# Designing a nanobody against a Clupeidae eotaxin-like protein

The target is eotaxin-like isoform X1 from Clupeidae, possibly a single domain of it.

Target sequence: MILEKTKQVLILTLLVLLSGWVNCQAGKFRRPTKVSTQCCTKVSNAVIRNITEAKPQSALAPCVEAILFITNDGKKFCTNPKARWVKGALKALIMATRLEVDTTSP

Starting nanobody, numbered sequentially along the chain: EVQLVESGGGLVQPGGSLRLSCAASGFTVSNYNMAWFRQAPGKEREGVSGIIFKYDVTYYADSVKGRFTISSDNAKNTVYLQMNSLRPEDTAVYYCARQDGDSFNAFDEKVYDYWGKGTLVTVSS

Predicted starting complex, target first:
């Protein structure tokens, strides 16, 4: 009787604590979006030269849809995916990446 | 369930043509990066061609450029590889593949998560 009631109270208190923990974790996930300086928030149509890497970025506020181009000196550029030169640049990068994989993979 | 089924392989004379089909189910092809790979006997699997639908990019290995054409029919949820001017060195099992992600390392087979069983193309010598 008393032991069973103690067990029920423990289960309820654990459920309440778990609910609070889950809410804290959910809030943490939503808050990391404020570190938006790690993503493109605007894009340019400017032609980028000496590209060595590209990464797509999906739109998720405050981030916009973009292609992140990385140059051989490590600079990063936020590019409009619809810019006319981008298709050609992506095609060329795909071909260049094949050569790098072949030479560096034993 | 994601499935990729290749068809259209067979025996063809040098200089001949074949059209490979990759029929997809469980997903819409135009939402993903799709590619063709091939593996000749005793060789490593290599990229042949692919489509990045999101950016309207198609690409080809140098060995097939000008001879092969990748295309799709979104109503049939199918990707095609038109192979013209076939050579004995084109003899291989041809595989259709899909990425889960959107990597631009499109010739790297490691970025592809789903594979068909392949269709054999034999160009007689």
């Amino acid at each position: 009787m008393i032991l069973e009631k103690t067990k029920q109270v423990l289960i309820l208190t654990l459920l309440v604590l778990l609910s609070g923990w889950v809410n804290c974790q959910a809030g943490k996930f939503r808050r990391p979006t404020k570190v938006s300086t790690q993503c493109c928030t605007k894009v340019s149509n400017a032609v980028i030269r000496n590209i060595t890497e590209a990464k797509p970025q999906s739109a998720l506020a405050p981030c916009v849809e973009a292609i992140l181009f990385i140059t051989n000196d490590g600079k990063k550029f936020c590019t409009n995916p619809k810019a006319r030169w981008v298709k050609g640049a992506l095609k060329a990068l795909i071909m260049a990446t094949r050569l790098e994989v072949d030479t560096t993979s034993p | 369930e994601v499935q990729l089924v290749e068809s259209g392989g067979g025996l063809v004379q040098p200089g001949g043509s074949l059209r490979l089909s990759c029929a997809a189910s469980g997903f819409t092809v135009s939402n993903y990066n799709m590619a063709w790979f091939r593996q000749a006997p005793g060789k490593e699997r290599e990229g042949v061609s692919g489509i990045i639908f999101k950016y309207d990019v198609t690409y080809y290995a140098d060995s097939v450029k000008g001879r092969f054409t990748i295309s799709s029919d979104n109503a049939k949820n199918t990707v095609y590889l038109q192979m013209n001017s076939l050579r004995p060195e084109d003899t291989a099992v041809y595989y259709c593949a899909r990425q889960d992600g959107d990597s631009f390392n499109a010739f790297d087979e490691k970025v592809y998560d789903y594979w068909g069983k392949g269709t054999l193309v034999t160009v007689s010598s």

All structures and outcomes here are computed predictions, and none has been checked by experiment.

## Mutant 1

Problem: With the starting nanobody as the reference, what do Asp56Gln in CDR2 and Phe107Asp in CDR3 do?

Solution: The mutant scores far below the reference and cannot be placed reliably on the target. In the reference, binder Asp56 forms a salt bridge with target Lys87, and Phe107 rests against target Ile94, Met95 and Arg98. Removing the first charge and putting another on a largely hydrophobic patch could each be costly.

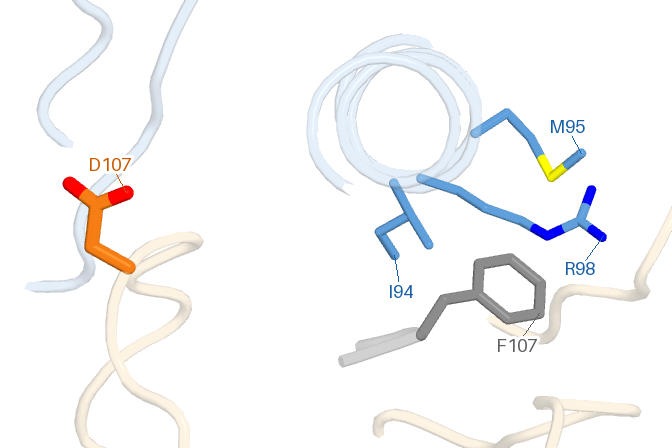
Phe107Asp, overlaid on the reference pose, by target Ile94, Met95 and Arg98, with the old side chain gray, the new one orange and target residues blue. Throughout, dashed lines are the polar contacts of just the one model drawn; the text follows the consensus of the predictions, so the two can differ.

## Mutant 2

Problem: How does Ile52Thr in CDR2 fare alongside Phe107Tyr?

Solution: The pair is predicted to destabilize the complex greatly. Binder Ile52 grazes target Ile94, a contact threonine does not maintain. Tyr107 keeps target Ile94 and Arg98 but loses Met95. Both edits add polarity beside hydrophobic residues of the target helix, which may explain the drop.

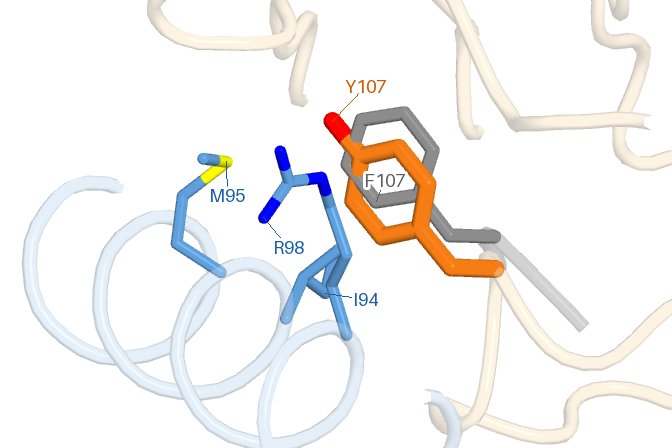
Phe107Tyr with target Ile94, Met95 and Arg98.

## Mutant 3

Problem: What follows from Thr58Ser in CDR2 and Phe107Ile?

Solution: This is a poorer predicted binder. Binder residue 58 brushes target Lys91 either way, but Ile107 leaves target Ile94 and Met95, lying against Thr97 and Arg98. Binder Tyr59 picks up target Met95, while Tyr55 loses target Leu90. Hydrophobicity alone seems insufficient at 107, where the flat ring may matter.

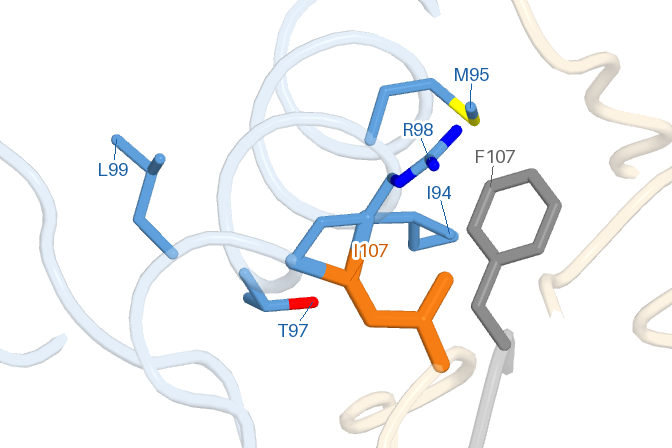
Phe107Ile with target Ile94, Met95, Thr97 and Arg98.

## Mutant 4

Problem: What is the effect of Asn31Asp in CDR1 with Val57Ile in CDR2?

Solution: The mutant scores above the reference and replaces it. Binder residue 31 has no lasting target contact in either form. Ile57 meets the same target residues as valine, Lys87, Leu90 and Lys91, and its extra carbon may fill the space between them better. Binder Asp56 gains a backbone hydrogen bond to target Lys87, and framework Asp62 a salt bridge with target Arg98. The two edits' shares are not separated.

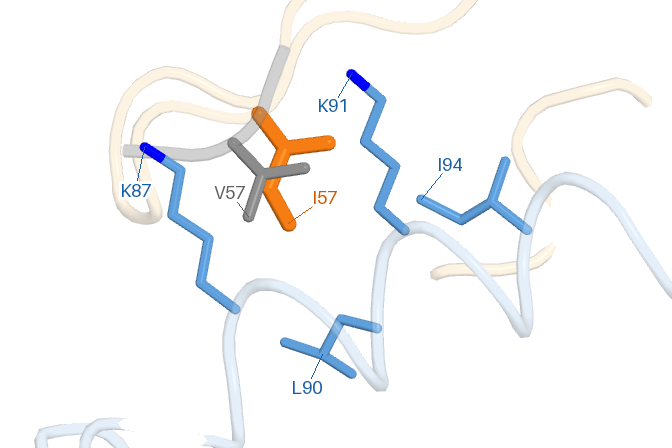
Val57Ile with target Lys87, Leu90, Lys91 and Ile94.

## Mutant 5

Problem: How do the neighboring CDR3 edits Gly101Glu and Asp102Pro perform?

Solution: They are predicted to be helpful, and both enter the reference. The contacts do not explain why: binder residue 101 stays clear of the target, Pro102 touches target Pro56 more lightly than aspartate does, and Ile57 loses target Lys91. Replacing a glycine and adding a proline might stiffen the loop.

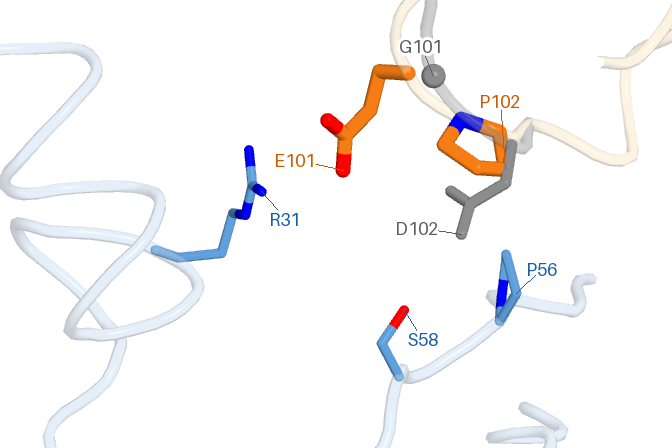
Gly101Glu and Asp102Pro with target Arg31, Pro56 and Ser58.

## Mutant 6

Problem: What about Glu109Pro and Lys110Arg, further along CDR3?

Solution: The pair is predicted to be harmless but no help, so the reference stays. Neither binder position holds a steady target contact before or after, which fits the lack of change.

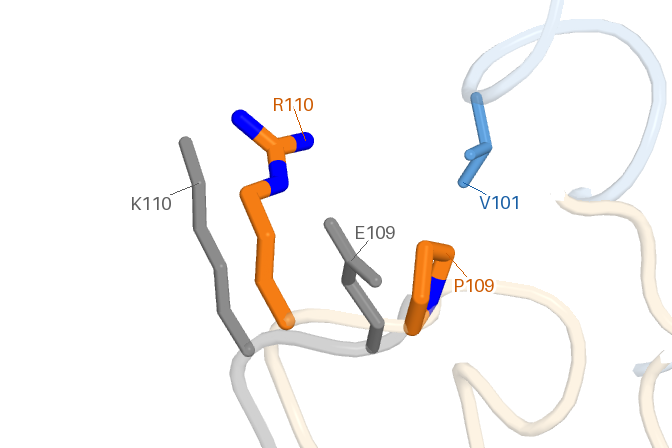
Glu109Pro and Lys110Arg with target Val101.

## Mutant 7

Problem: What happens with Tyr59Arg in CDR2 and Phe104Tyr in CDR3?

Solution: The result is a much poorer predicted binder, with no dependable docking arrangement. In the reference, binder Tyr59 leans on target Ile94, and Phe104 sits among target Ala54, Lys55, Pro56, Ile67 and Leu90, between the strands and the helix. A charge beside Ile94 or a hydroxyl in that mostly nonpolar hollow could be responsible.

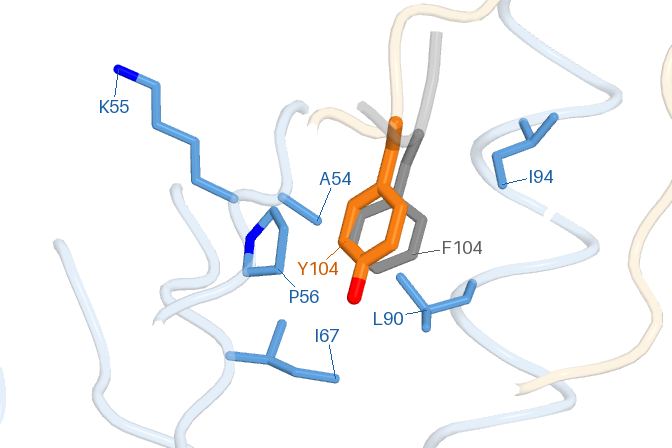
Phe104Tyr with target Ala54, Lys55, Pro56, Ile67 and Leu90.

## Mutant 8

Problem: How does the reversion Ile57Val combine with Phe107Tyr?

Solution: The mutant scores below the reference. Binder Val57 contacts target Leu90 and Lys91 in place of Lys87 and Leu90, and neighboring Thr58 loses a backbone hydrogen bond to target Lys91. Tyr107 again misses target Met95. Looser packing at either end of this helical face may contribute.

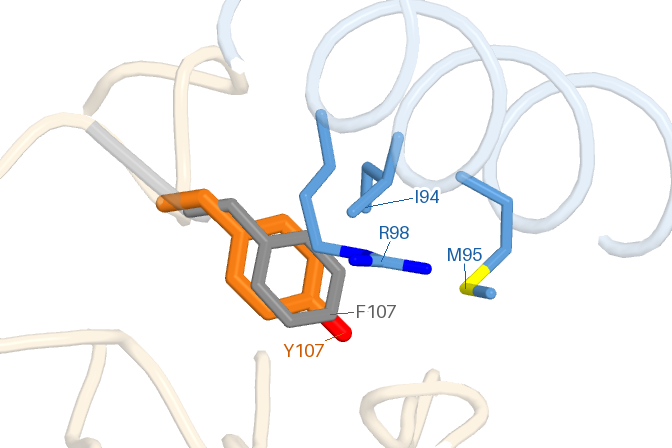
Phe107Tyr beside target Ile94, Met95 and Arg98.

## Mutant 9

Problem: What comes of Asn105Lys and Asp108Asn in CDR3?

Solution: These edits are predicted to stabilize the complex, and the mutant becomes the reference. Binder Asn105 lies against target Thr97, whereas Lys105 reaches Glu53 on a target strand and forms a salt bridge. Asn108, unlike the aspartate, just reaches target Asp102. The pose shifts, with binder Ile57 regaining target Lys91 and Tyr55 losing target Pro81. Both edits make the loop more positive, which plausibly suits these acidic neighbors.

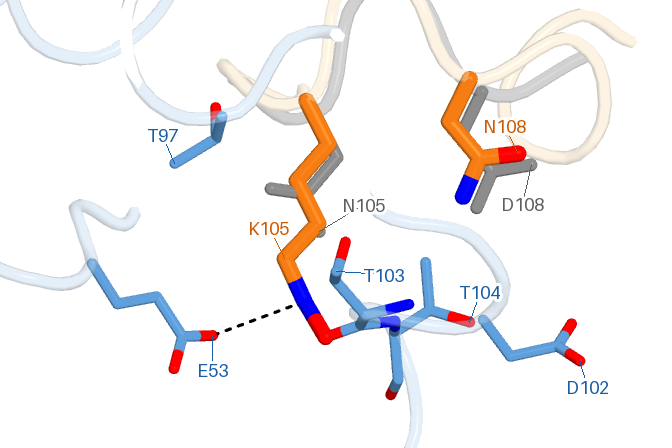
Asn105Lys and Asp108Asn with target Glu53, Thr97 and Asp102.

## Mutant 10

Problem: What do the reversions Ile57Val and Lys105Asn do together?

Solution: They give a poorer predicted binder. Binder Val57 keeps the same target partners, but Asn105 gives up the salt bridge to target Glu53 and only skims Thr97 and Val101. Binder Tyr55 recovers target Pro81. The lost charge pair is the most visible explanation, though the smaller valine may also cost something.

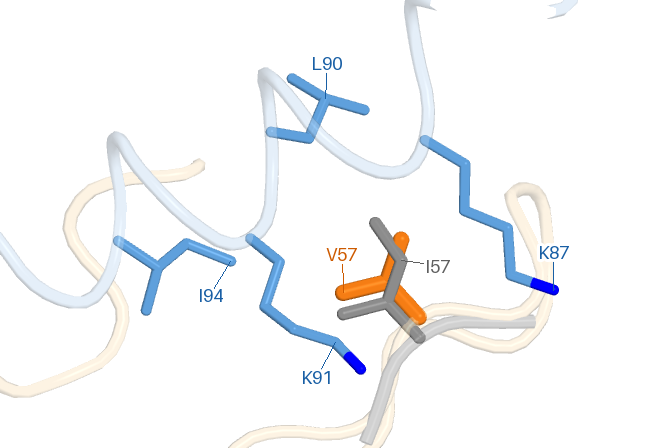
Ile57Val with target Lys87, Leu90, Lys91 and Ile94.

## Mutant 11

Problem: How do the smaller side chains of Asp56Ser and Asn108Gly fare?

Solution: The combination is predicted to be harmful. Binder Ser56 retains the backbone hydrogen bond to target Lys87 but cannot form the salt bridge. Gly108 loses the faint contact with target Asp102 and may loosen the loop. As in mutant 1, the drop is consistent with a role for the negative charge at 56, without isolating it.

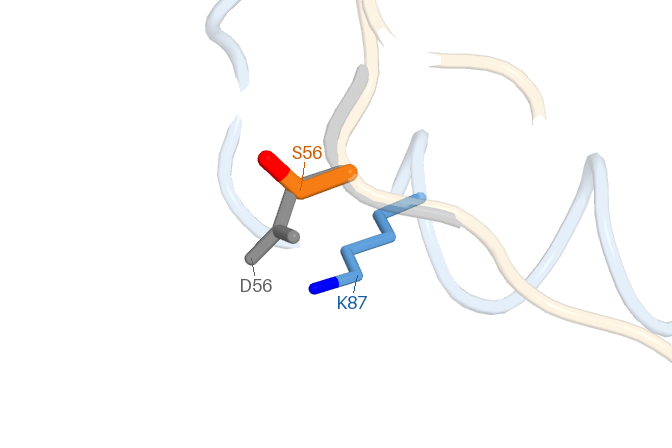
Asp56Ser with target Lys87.

## Mutant 12

Problem: What is the result of Pro102Gln with Phe104Trp?

Solution: The mutant scores far below the reference. Binder Trp104 keeps target Pro56 and Leu90 and adds Ile94, but loses Ala54, Lys55 and Ile67. Gln102 only brushes target Pro56, against which proline now sits closely. Binder Ile52 gains packing with target Ile94 as Phe107 loses it. The larger ring appears to fit the hollow badly and disturb its neighbors.

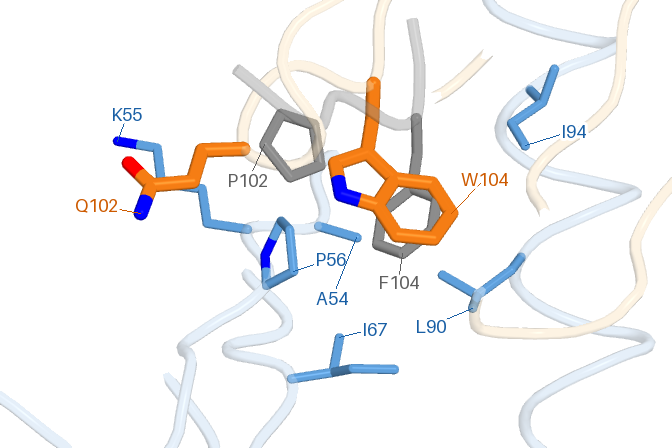
Pro102Gln and Phe104Trp with target Ala54, Pro56, Ile67, Leu90 and Ile94.

## Mutant 13

Problem: What do Asp31Asn and Lys105Arg change?

Solution: The mutant scores level with the reference and is not kept. Binder residue 31 remains out of contact. Arg105 trades target Glu53 for a salt bridge with target Glu100, suggesting that a positive side chain here can use either acid. Unless the edits offset each other, Asp31 contributes little, which points toward Ile57 as the useful edit in mutant 4.

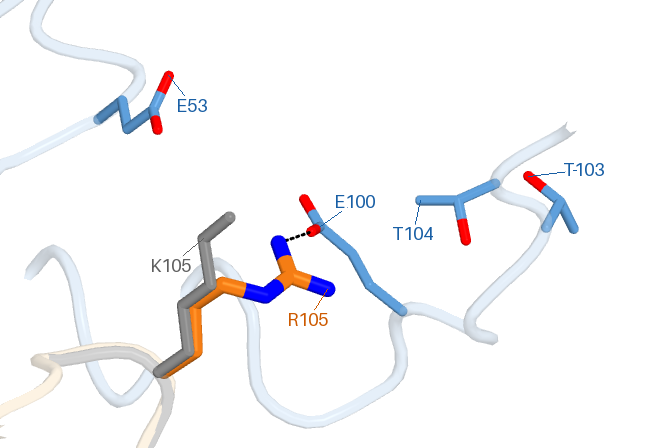
Lys105Arg with target Glu53 and Glu100.

## Mutant 14

Problem: How does the complex respond to Lys110Phe and Val111Ile in CDR3?

Solution: It is predicted to be destabilized. Binder Lys110 lightly touches target Asp102 in the current reference, while neither new side chain settles against the target. Binder Tyr55 also loses target Leu90. Removing a positive charge near the target's acidic tail may matter, but these contacts explain the result only weakly.

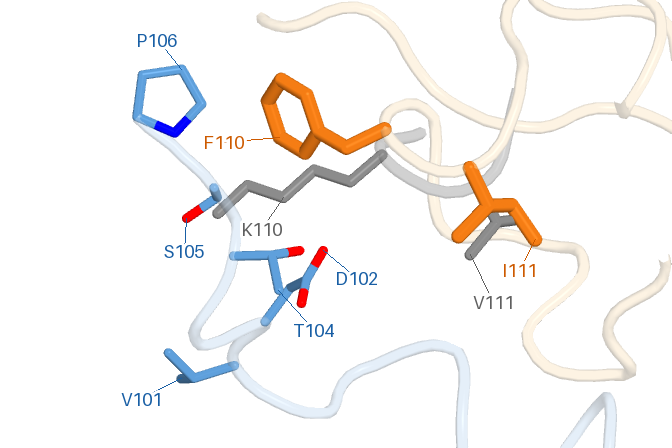
Lys110Phe and Val111Ile with target Val101, Asp102 and Pro106.

## Mutant 15

Problem: What follows from Ile52Leu and the reversion Pro102Asp?

Solution: This is an equally good predicted binder, and the reference is unchanged. Binder Leu52 meets target Ile94 more fully than isoleucine does, and Asp102 lies against target Pro56 as proline does. Either both edits are tolerated, or a gain at one masks a loss at the other.

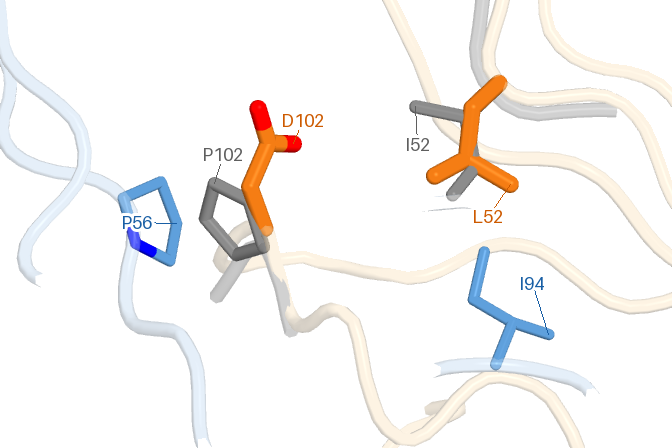
Ile52Leu and Pro102Asp with target Pro56 and Ile94.

## Mutant 16

Problem: What happens with two arginines, Lys54Arg in CDR2 and Phe104Arg?

Solution: The pair is predicted to be very harmful. Binder Arg54 swaps lysine's salt bridge with target Glu65 for a hydrogen bond to target Ser58. Arg104 abandons the hollow, which probably cannot accommodate a charge, and merely grazes target Ile94.

The pose shifts. Binder Tyr59 gains target Met95, Lys105 gains target Thr97, and Ala106 forms a backbone hydrogen bond with target Ile94. However, binder Asp62 loses target Arg98 and Phe107 loses target Ile94. The new contacts apparently cannot replace the old anchors.

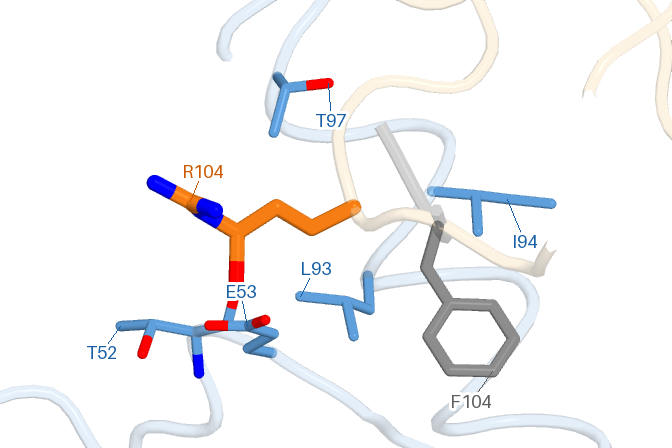
Phe104Arg, with the reference overlaid on the mutant's pose, by target Glu53, Leu93, Ile94 and Thr97.

## Mutant 17

Problem: How does Lys105Asp fare with Phe107Tyr?

Solution: The mutant scores below the reference. Binder Asp105 cannot pair with the like-charged target Glu53 and makes only slight contact with Thr97. Tyr107 once more lacks target Met95. Binder Tyr55 also loses target Leu90, and Asp62 its salt bridge with target Arg98. Either edit could contribute.

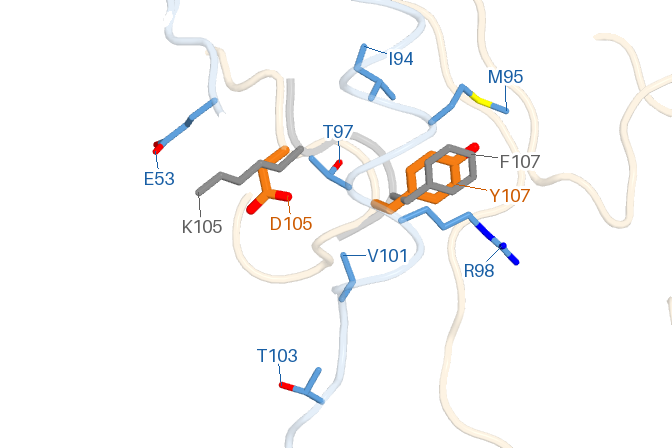
Lys105Asp and Phe107Tyr with target Glu53, Ile94, Met95, Thr97 and Arg98.

## Mutant 18

Problem: What if Lys105Asp is paired with Lys110Arg instead?

Solution: This too is a poorer predicted binder. Binder Asp105 again loses target Glu53, Arg110 drops the light touch on target Asp102, and Tyr55 regains target Pro81. Because Lys110Arg is tolerated in mutant 6, albeit in an earlier reference, the charge reversal at 105 is the likelier cause.

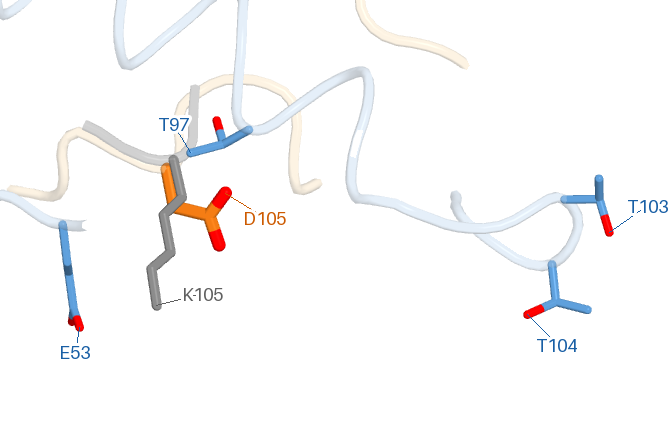
Lys105Asp with target Glu53 and Thr97.

## Mutant 19

Problem: What is the effect of Ile52Ser with Phe107Arg?

Solution: The edits are predicted to destabilize the complex severely, leaving its arrangement uncertain. Serine removes hydrophobic bulk near target Ile94. Arginine replaces the ring covering target Ile94 and Met95 and could repel target Arg98. Their separate costs are unknown.

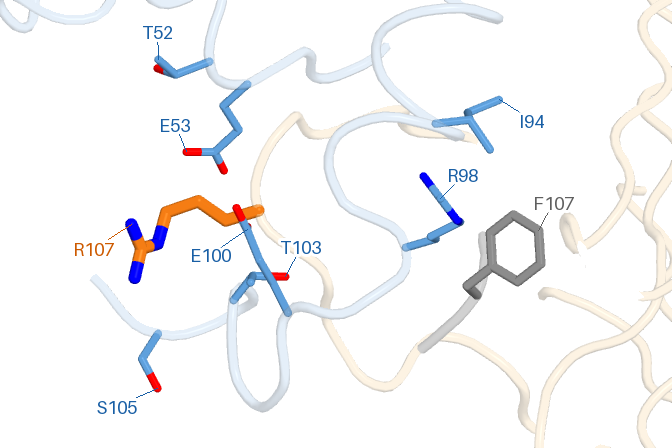
Phe107Arg, overlaid on the reference pose, with target Ile94, Arg98 and Glu100.

## The resulting design

The best design is mutant 9, carrying Asn31Asp, Val57Ile, Gly101Glu, Asp102Pro, Asn105Lys and Asp108Asn. It is a far better predicted binder than the starting nanobody, and its interface is modelled with confidence.

Final sequence: EVQLVESGGGLVQPGGSLRLSCAASGFTVSDYNMAWFRQAPGKEREGVSGIIFKYDITYYADSVKGRFTISSDNAKNTVYLQMNSLRPEDTAVYYCARQDEPSFKAFNEKVYDYWGKGTLVTVSS

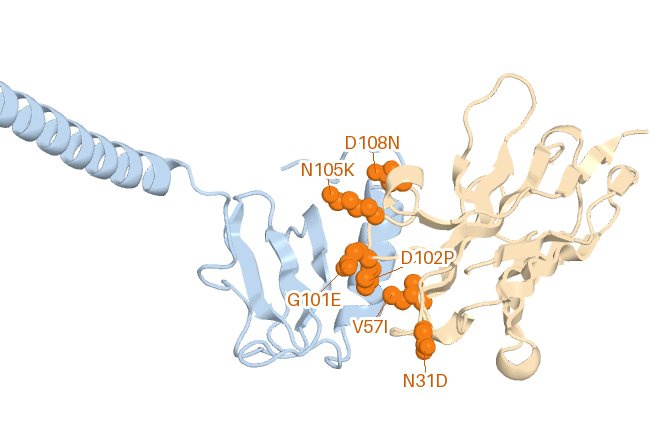
The whole complex, with the target pale blue, the binder pale orange and side chains that differ from the start as orange spheres.

## What this target wants from a binder

Every mutant pairs two edits, so individual preferences are inferences. The predictions favor phenylalanine at binder position 104, between the target's strands and Leu90, and at 107, against target Ile94, Met95 and Arg98. Every mutant replacing either scores lower, even with tyrosine. In CDR2 they favor isoleucine at 57 and a hydrophobic side chain at 52, with Tyr55 and Tyr59 covering target Ile67, Leu90 and Ile94.

Around this core, the predictions favor complementary charges: binder Asp56 with target Lys87, Lys54 with target Glu65, Asp62 with target Arg98, and lysine or arginine at 105 with target Glu53 or Glu100. They argue against added polarity at 52, 104 and 107, a larger ring at 104, loss of the acid at 56, and an acid at 105.